Researcher: The starting design is a 92-residue minibinder against a DUF1659 domain-containing protein from Bacillota.

Target sequence: MANSTLTDSSLRLEFGKGTEQGSEKQLITSKSFHNVKTTATSDQLYAIAQAVASLQKLPLLTIERKDSSKIVEA

Starting binder sequence: GSANAFAVIKFEEDGRVSALVILQDKNGKLYARIMKNMSKEEFEKELEEILKKYGIDPEDFAMIKDPPPGFKEKLEELEKKFKQAFKFFDNQ

Modelled complex:
């Protein structure tokens, strides 16, 4: 039997920069915050993302949590 | 890992500066610095020292100027949220 243990989390925010001229492609810029506590909740991360978004003009398009897990024999 | 920083800066009508700087060094350790009503000279000197100390390329430093109303009231709240959710936080 194998177990999965969450070992790292990070928070990635994508902000819109408008669209390319002559295209419908959305241009984005992102900011990543590493070393999120593995116990951090989605509510805590959402609140951070919304607070950061409220401090700047570009629209927040995506809030992403990236997790890494270690798989070991039980 | 590379170092990076994120700052929100409000220039006051009297020429003073209030700011929140969140930075992450190359080992992943997070720092928060709240600066309230500093002189412009004090702010520029302290910011330069922070960027140099942590090896942050000015082009990798994200700066937001003239934040919306209520910025100063949100500084301590945002710092607290980062402390609750992130590892390796240094209390400055």
């Amino acid at each position: 039997m194998a177990n999965s243990t969450l070992t790292d989390s990070s928070l990635r925010l994508e902000f819109g920069k408008g669209t390319e001229q002559g295209s419908e492609k959305q241009l984005i810029t992102s900011k990543s915050f590493h070393n999120v506590k593995t116990t951090a909740t989605s509510d805590q991360l959402y609140a951070i993302a919304q607070a950061v978004a409220s401090l700047q003009k570009l629209p927040l398009l995506t809030i992403e949590r990236k997790d890494s897990s270690k798989i070991v024999e039980a | 890992g590379s170092a990076n920083a994120f700052a929100v800066i409000k220039f006051e009508e009297d020429g003073r500066v209030s700011a929140l700087v969140i930075l992450q060094d190359k080992n992943g350790k997070l720092y928060a610095r709240i600066m309230k009503n500093m002189s412009k000279e004090e702010f520029e000197k302290e910011l330069e020292e922070i960027l140099k100390k942590y090896g942050i390329d000015p082009e990798d430093f994200a700066m937001i100027k003239d934040p919306p109303p209520g910025f100063k009231e949100k500084l301590e709240e945002l710092e607290k949220k980062f402390k609750q959710a992130f590892k390796f936080f240094d209390n400055q």

How does it sit?

Modeller: The structures here, and the binding verdicts drawn from them, are computed rather than measured. Binder F82 and F86 cover a hydrophobic patch around target F33 and I48, while binder V8, P68 and F71 gather around target L55. Binder G28, A85 and K87 form backbone hydrogen bonds with the target loop carrying N35 and K37.

Researcher: Is N4Q+Q84D+K87S bad news for binding?

Modeller: Yes, predicted binding is weaker than at the start. Binder N4 and Q84 only graze the target, but K87 forms a salt bridge with target D8 and a hydrogen bond to the T7 backbone. The variant has no reliable pose; serine probably gives up those links and offers little in return.

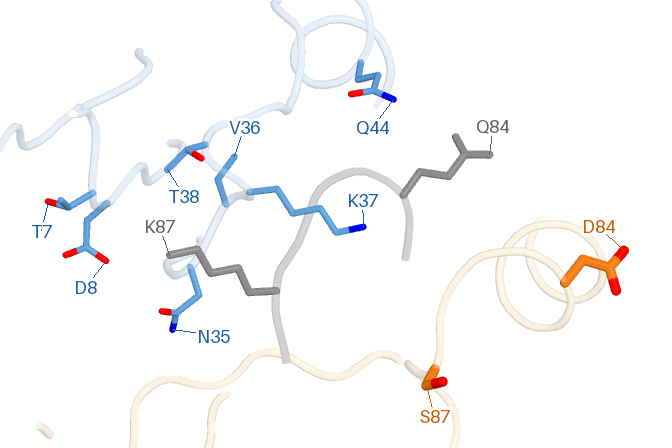
K87S and Q84D laid onto the earlier pose, with old side chains gray, new ones orange, and target residues including T7, D8 and K37 blue. Here and below, any dashes link polar atoms that lie close in one sampled model; the description keeps to bonds found in a majority of the models.

Researcher: Would V8A+F71A+A85E outcompete the starting design?

Modeller: No, it is predicted to lose badly, with no clear placement. Binder V8 and F71 both rest against target L55, which alanines would cover poorly. Glutamate at binder 85 may also push a charge toward target L45 and I48. These effects cannot be separated.

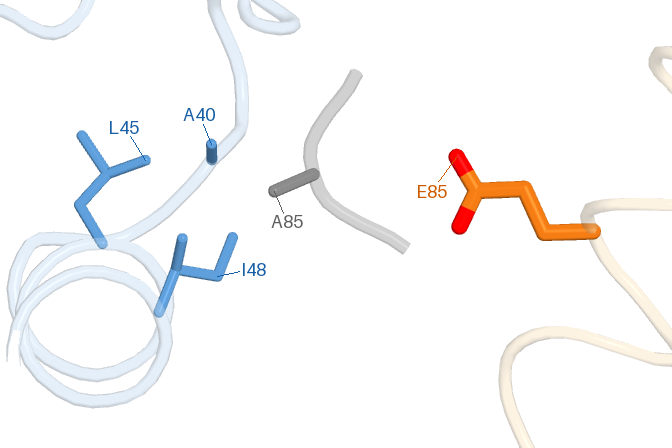
A85E laid onto the earlier pose, with target A40, L45 and I48.

Researcher: Where does F6E+Q24E+Q84E stand relative to the start?

Modeller: Behind it in predicted binding. Originally, binder F6 touches target V52 and binder Q24 hydrogen-bonds to the backbone of target H34. The new contacts are uncertain, but replacing a hydrophobic ring with a carboxylate plausibly costs packing.

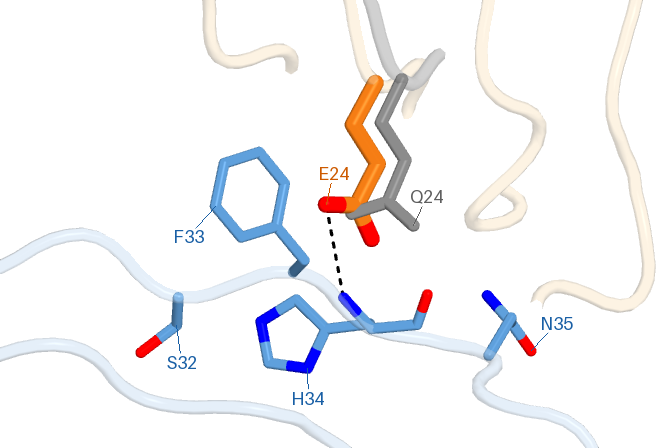
Q24E with target S32, F33, H34 and N35.

Researcher: How does F6W+P67L+F86I affect the bound state?

Modeller: The modelled bound state is greatly destabilised, leaving no dependable pose. Binder P67 only brushes target L55, whereas binder F86 nestles among target L11, F33, H34, N35, V36 and I48. Isoleucine may underfill that site, though the bulkier tryptophan at binder 6 could also contribute.

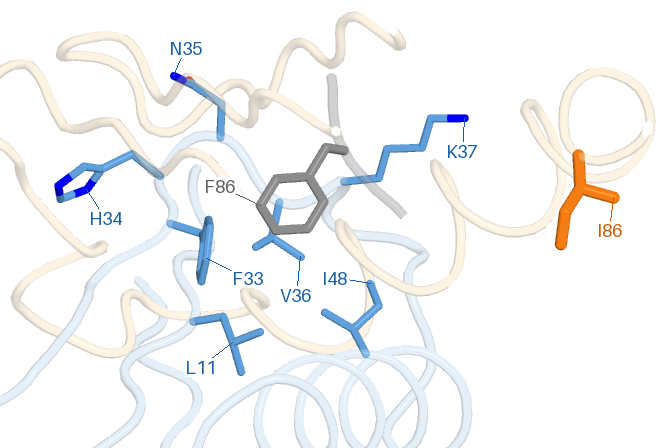
F86I overlaid on the earlier pose, with target residues including L11, F33 and I48.

Researcher: Is F82Y+Q84F+F86L bad news?

Modeller: Yes, it is expected to bind less well. Binder F82 lies against target F33, I48 and V52, a greasy setting for tyrosine's hydroxyl, and leucine removes the flat ring at binder 86. Either could matter, but the variant's geometry is unresolved.

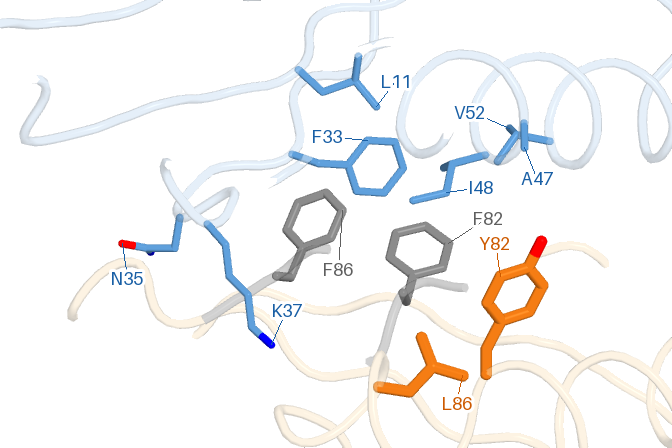
F86L and F82Y overlaid on the earlier pose, with target residues including L11, F33, I48 and V52.

Researcher: Would L30I+F82Y+Q84E beat the start to the target?

Modeller: No, the prediction has it losing heavily, without a settled pose. Binder L30 and Q84 make only glancing contacts, so I suspect the cost of burying a hydroxyl at binder 82, although that mutation is not isolated.

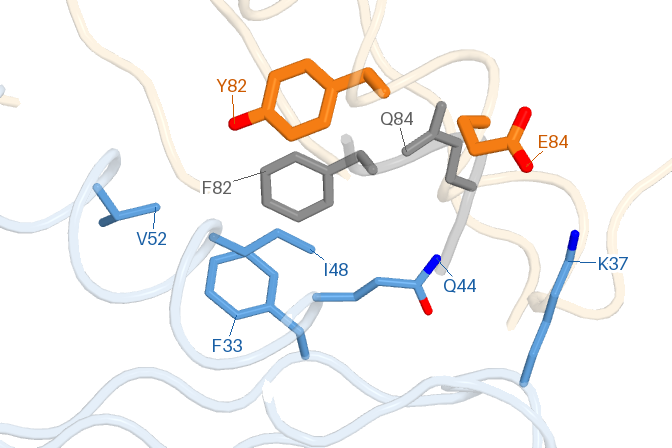
F82Y and Q84E laid onto the earlier pose, with target F33, K37, Q44, I48 and V52.

Researcher: Where does G28L+A85E+F88L stand?

Modeller: Far behind the start in predicted binding. Binder G28 and F88 both contact target N35, and binder A85 pairs with the backbone of target K37. With no trustworthy new pose, I can only infer that larger side chains at 28 and 85 obstruct this close approach.

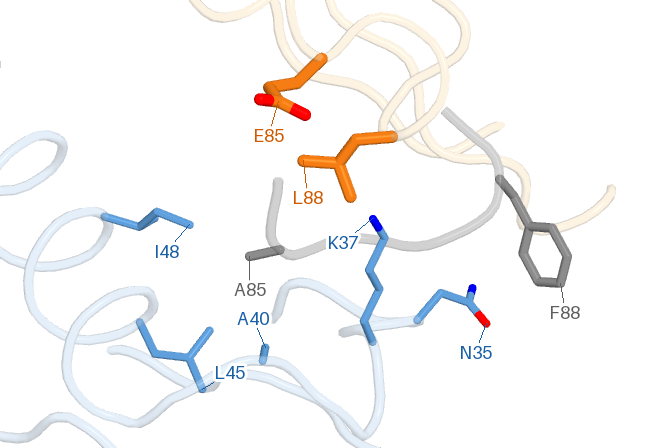
A85E and F88L laid onto the earlier pose, with target N35, K37, A40, L45 and I48.

Researcher: What does Q24F+K74R+K83I do to the bound state?

Modeller: It is predicted to destabilise it, so the start remains the best design so far. Binder K74 and K83 hardly reach the target. Phenylalanine at binder 24 may suit the polar surroundings of target H34 less well than glutamine, but its placement is uncertain.

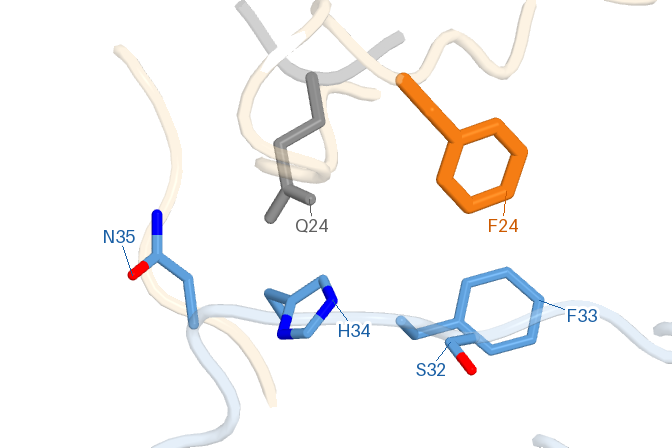
Q24F with target S32, F33, H34 and N35.

Researcher: Is N4E+Q24K+K87Y bad news for binding?

Modeller: No, it is very good news: predicted binding is far stronger, and this becomes the best design so far. Binder E4 turns a faint contact with target K31 into a salt bridge. Binder Y87 gives up lysine's links to target T7 and D8, but keeps the N35 backbone bond, lies along N35, V36 and K37, and hydrogen-bonds to T38, including its backbone. Binder K24 loses the bond to target H34.

Elsewhere, binder F6 trades target V52 for K31, binder L30 meets target N35, and binder K83 gains a backbone hydrogen bond to target K37. The new charge pair and closer fit along the loop probably drive the gain, though no mutation can claim it alone.

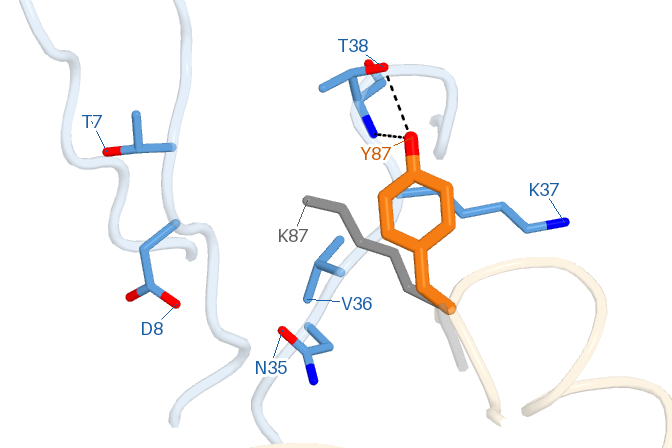
K87Y with target T7, D8, N35, V36, K37 and T38.

Researcher: Would adding K24R+K29R+Q84E outcompete that design?

Modeller: Yes, it is predicted to, and these mutations carry forward too. Binder R24 rests against target H34 and hydrogen-bonds to N35, plausibly because its broad guanidinium group can both pack and donate bonds. Binder R29 makes no lasting contact, and E84 keeps the backbone bond that glutamine now makes to target K37. Binder K81 also gains contact with target I48. R24 is the likeliest contributor, but is not tested alone.

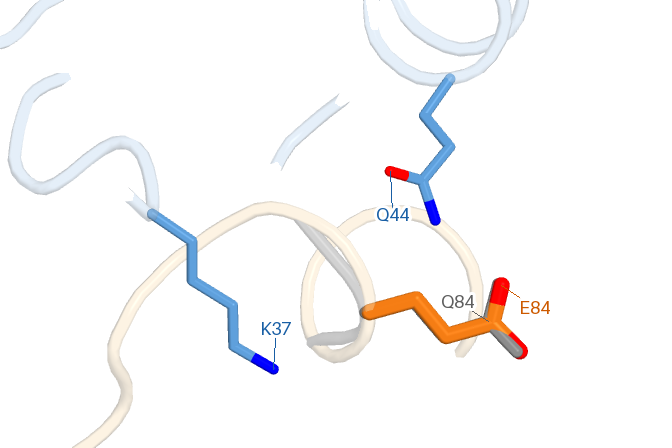
Q84E with target K37 and Q44.

Researcher: Where does K81L+A85L+Y87K stand against the best design so far?

Modeller: Far behind in predicted binding, with no credible pose. Lysine at binder 87 probably forfeits tyrosine's bonds to target T38. The leucines may also disturb binder 81's contact with target I48 and binder 85's backbone pairing with target K37.

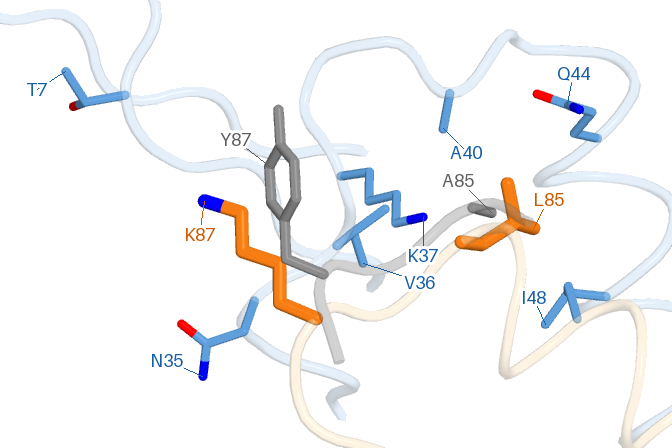
Y87K and A85L with target residues including N35, K37, A40 and I48.

Researcher: How would you characterise the impact of R24Q+F82Y+Y87K on the bound state?

Modeller: It is strongly destabilised in the prediction, and no definite pose emerges. Binder 24 and 87 revert to their starting residues, presumably losing arginine's bond to target N35 and tyrosine's to target T38. Binder 82 again brings a hydroxyl to the hydrophobic patch.

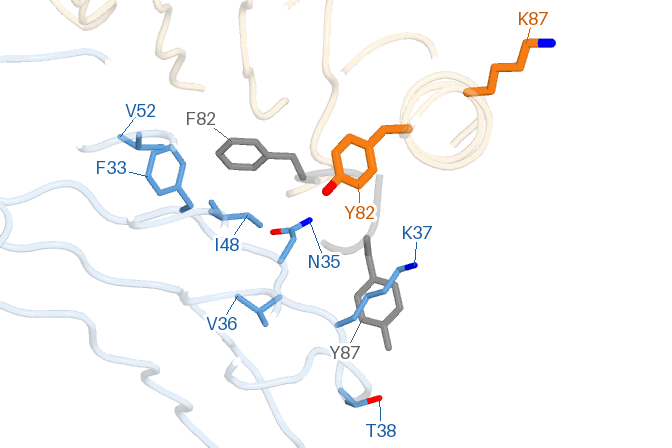
Y87K and F82Y overlaid on the earlier pose, with target residues including F33, T38, I48 and V52.

Researcher: Is F6I+G28S+K81L bad news?

Modeller: Yes, predicted binding falls sharply. Binder F6 lies against target K31 and F33, a surface isoleucine may cover less well. Serine could disturb binder G28's backbone bond to target N35, and K81L alters a contact with target I48. Without a reliable pose, the cause stays open.

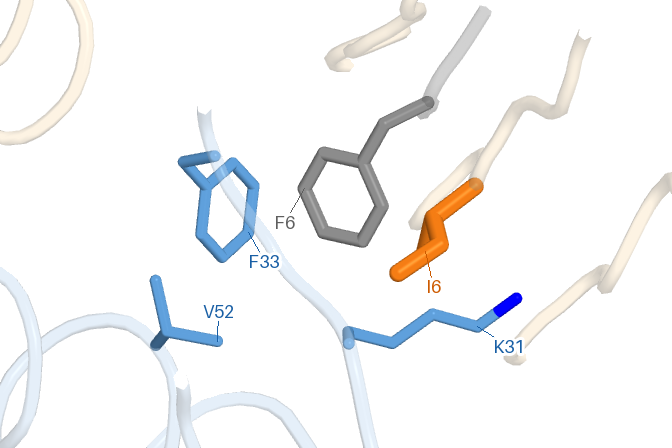
F6I with target K31, F33 and V52.

Researcher: Would G1S+L30D+A85L outcompete the best design so far?

Modeller: No, it is expected to lose by a wide margin, and its contacts are unclear. Binder G1 has no stable contact to lose. Aspartate probably sacrifices binder L30's packing against target N35, while leucine at binder 85 may crowd the backbone pairing with target K37.

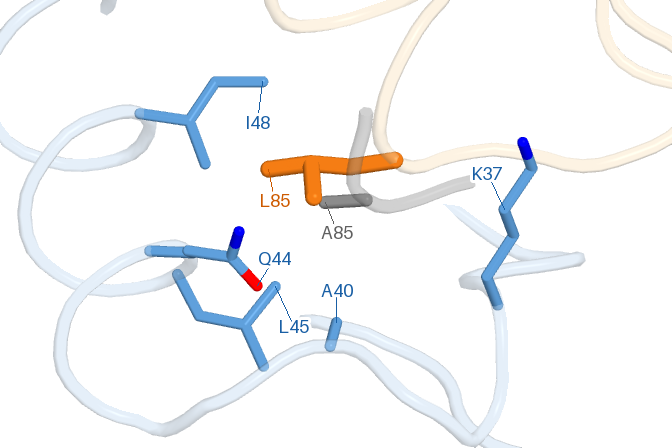
A85L with target K37, A40, Q44, L45 and I48.

Researcher: Where does R24Q+F82Y+Y87V stand?

Modeller: Far behind the best design so far, by prediction, and again without a firm pose. Valine's side chain cannot reproduce binder Y87's hydrogen bonding to target T38. However, R24Q and F82Y also accompany lysine at 87 in an earlier losing variant, so that pair could explain both losses.

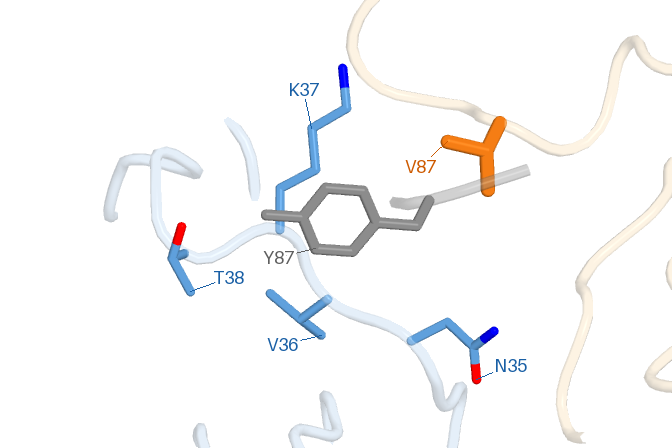
Y87V laid onto the earlier pose, with target N35, V36, K37 and T38.

Researcher: How does M63F+K65F+A85L affect the bound state?

Modeller: The computed bound state is greatly destabilised, with no convincing placement. Binder M63 and K65 have no persistent target contact, which casts suspicion on crowding where binder A85 pairs with target K37. The phenylalanines could nevertheless upset the binder's own fold.

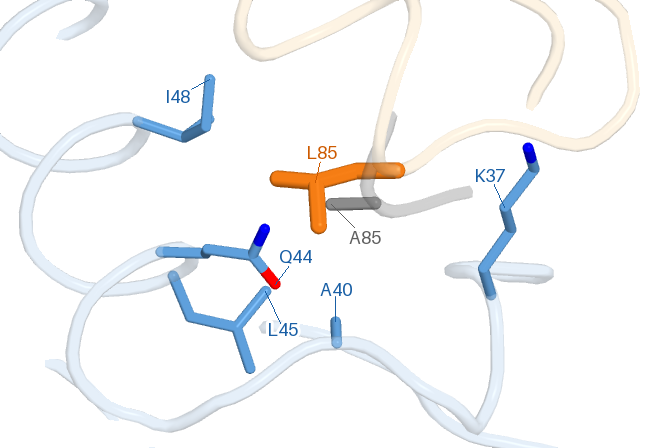
A85L with target K37, A40, Q44, L45 and I48.

Researcher: Which design is best overall?

Modeller: The one carrying N4E+Q24R+K29R+Q84E+K87Y relative to the start. Its predicted binding is far better, and its interface is modelled with confidence.

Final sequence: GSAEAFAVIKFEEDGRVSALVILRDKNGRLYARIMKNMSKEEFEKELEEILKKYGIDPEDFAMIKDPPPGFKEKLEELEKKFKEAFYFFDNQ

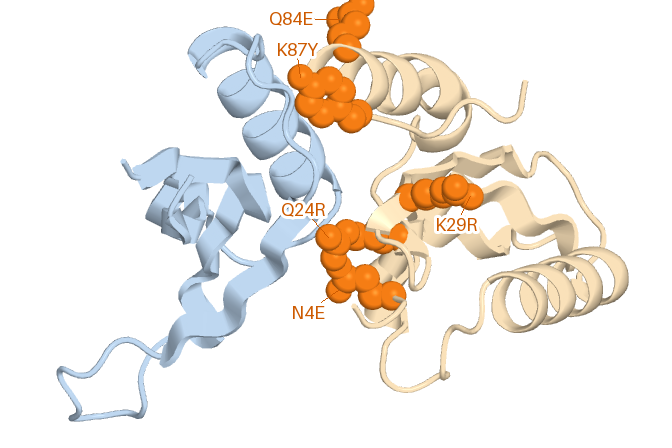
The whole final complex, with the target pale blue, the binder pale orange, and side chains that differ from the start as orange spheres.

Researcher: What does this target want from a binder?

Modeller: The predictions favour hydrophobic packing bordered by well-placed polar contacts. Phenylalanines at binder 82 and 86 cover the patch formed by target L11, F33, I48 and V52. Binder F6 adds a ring against target K31 and F33, and nonpolar binder V8, I64, P67, P68 and F71 surround target L55.

Around that core, they favour an acid at binder 4 facing target K31, arginine at binder 24 for target H34 and N35, leucine at binder 30 beside target N35, and tyrosine at binder 87 reaching target T38. Small residues at binder 28 and 85 appear to let the backbone approach target N35 and K37.

They suggest avoiding bulk at binder 28 and 85, a hydroxyl at 82, aliphatic replacements at 86, and less cover over target L55. Since every variant combines mutations, each preference remains an inference.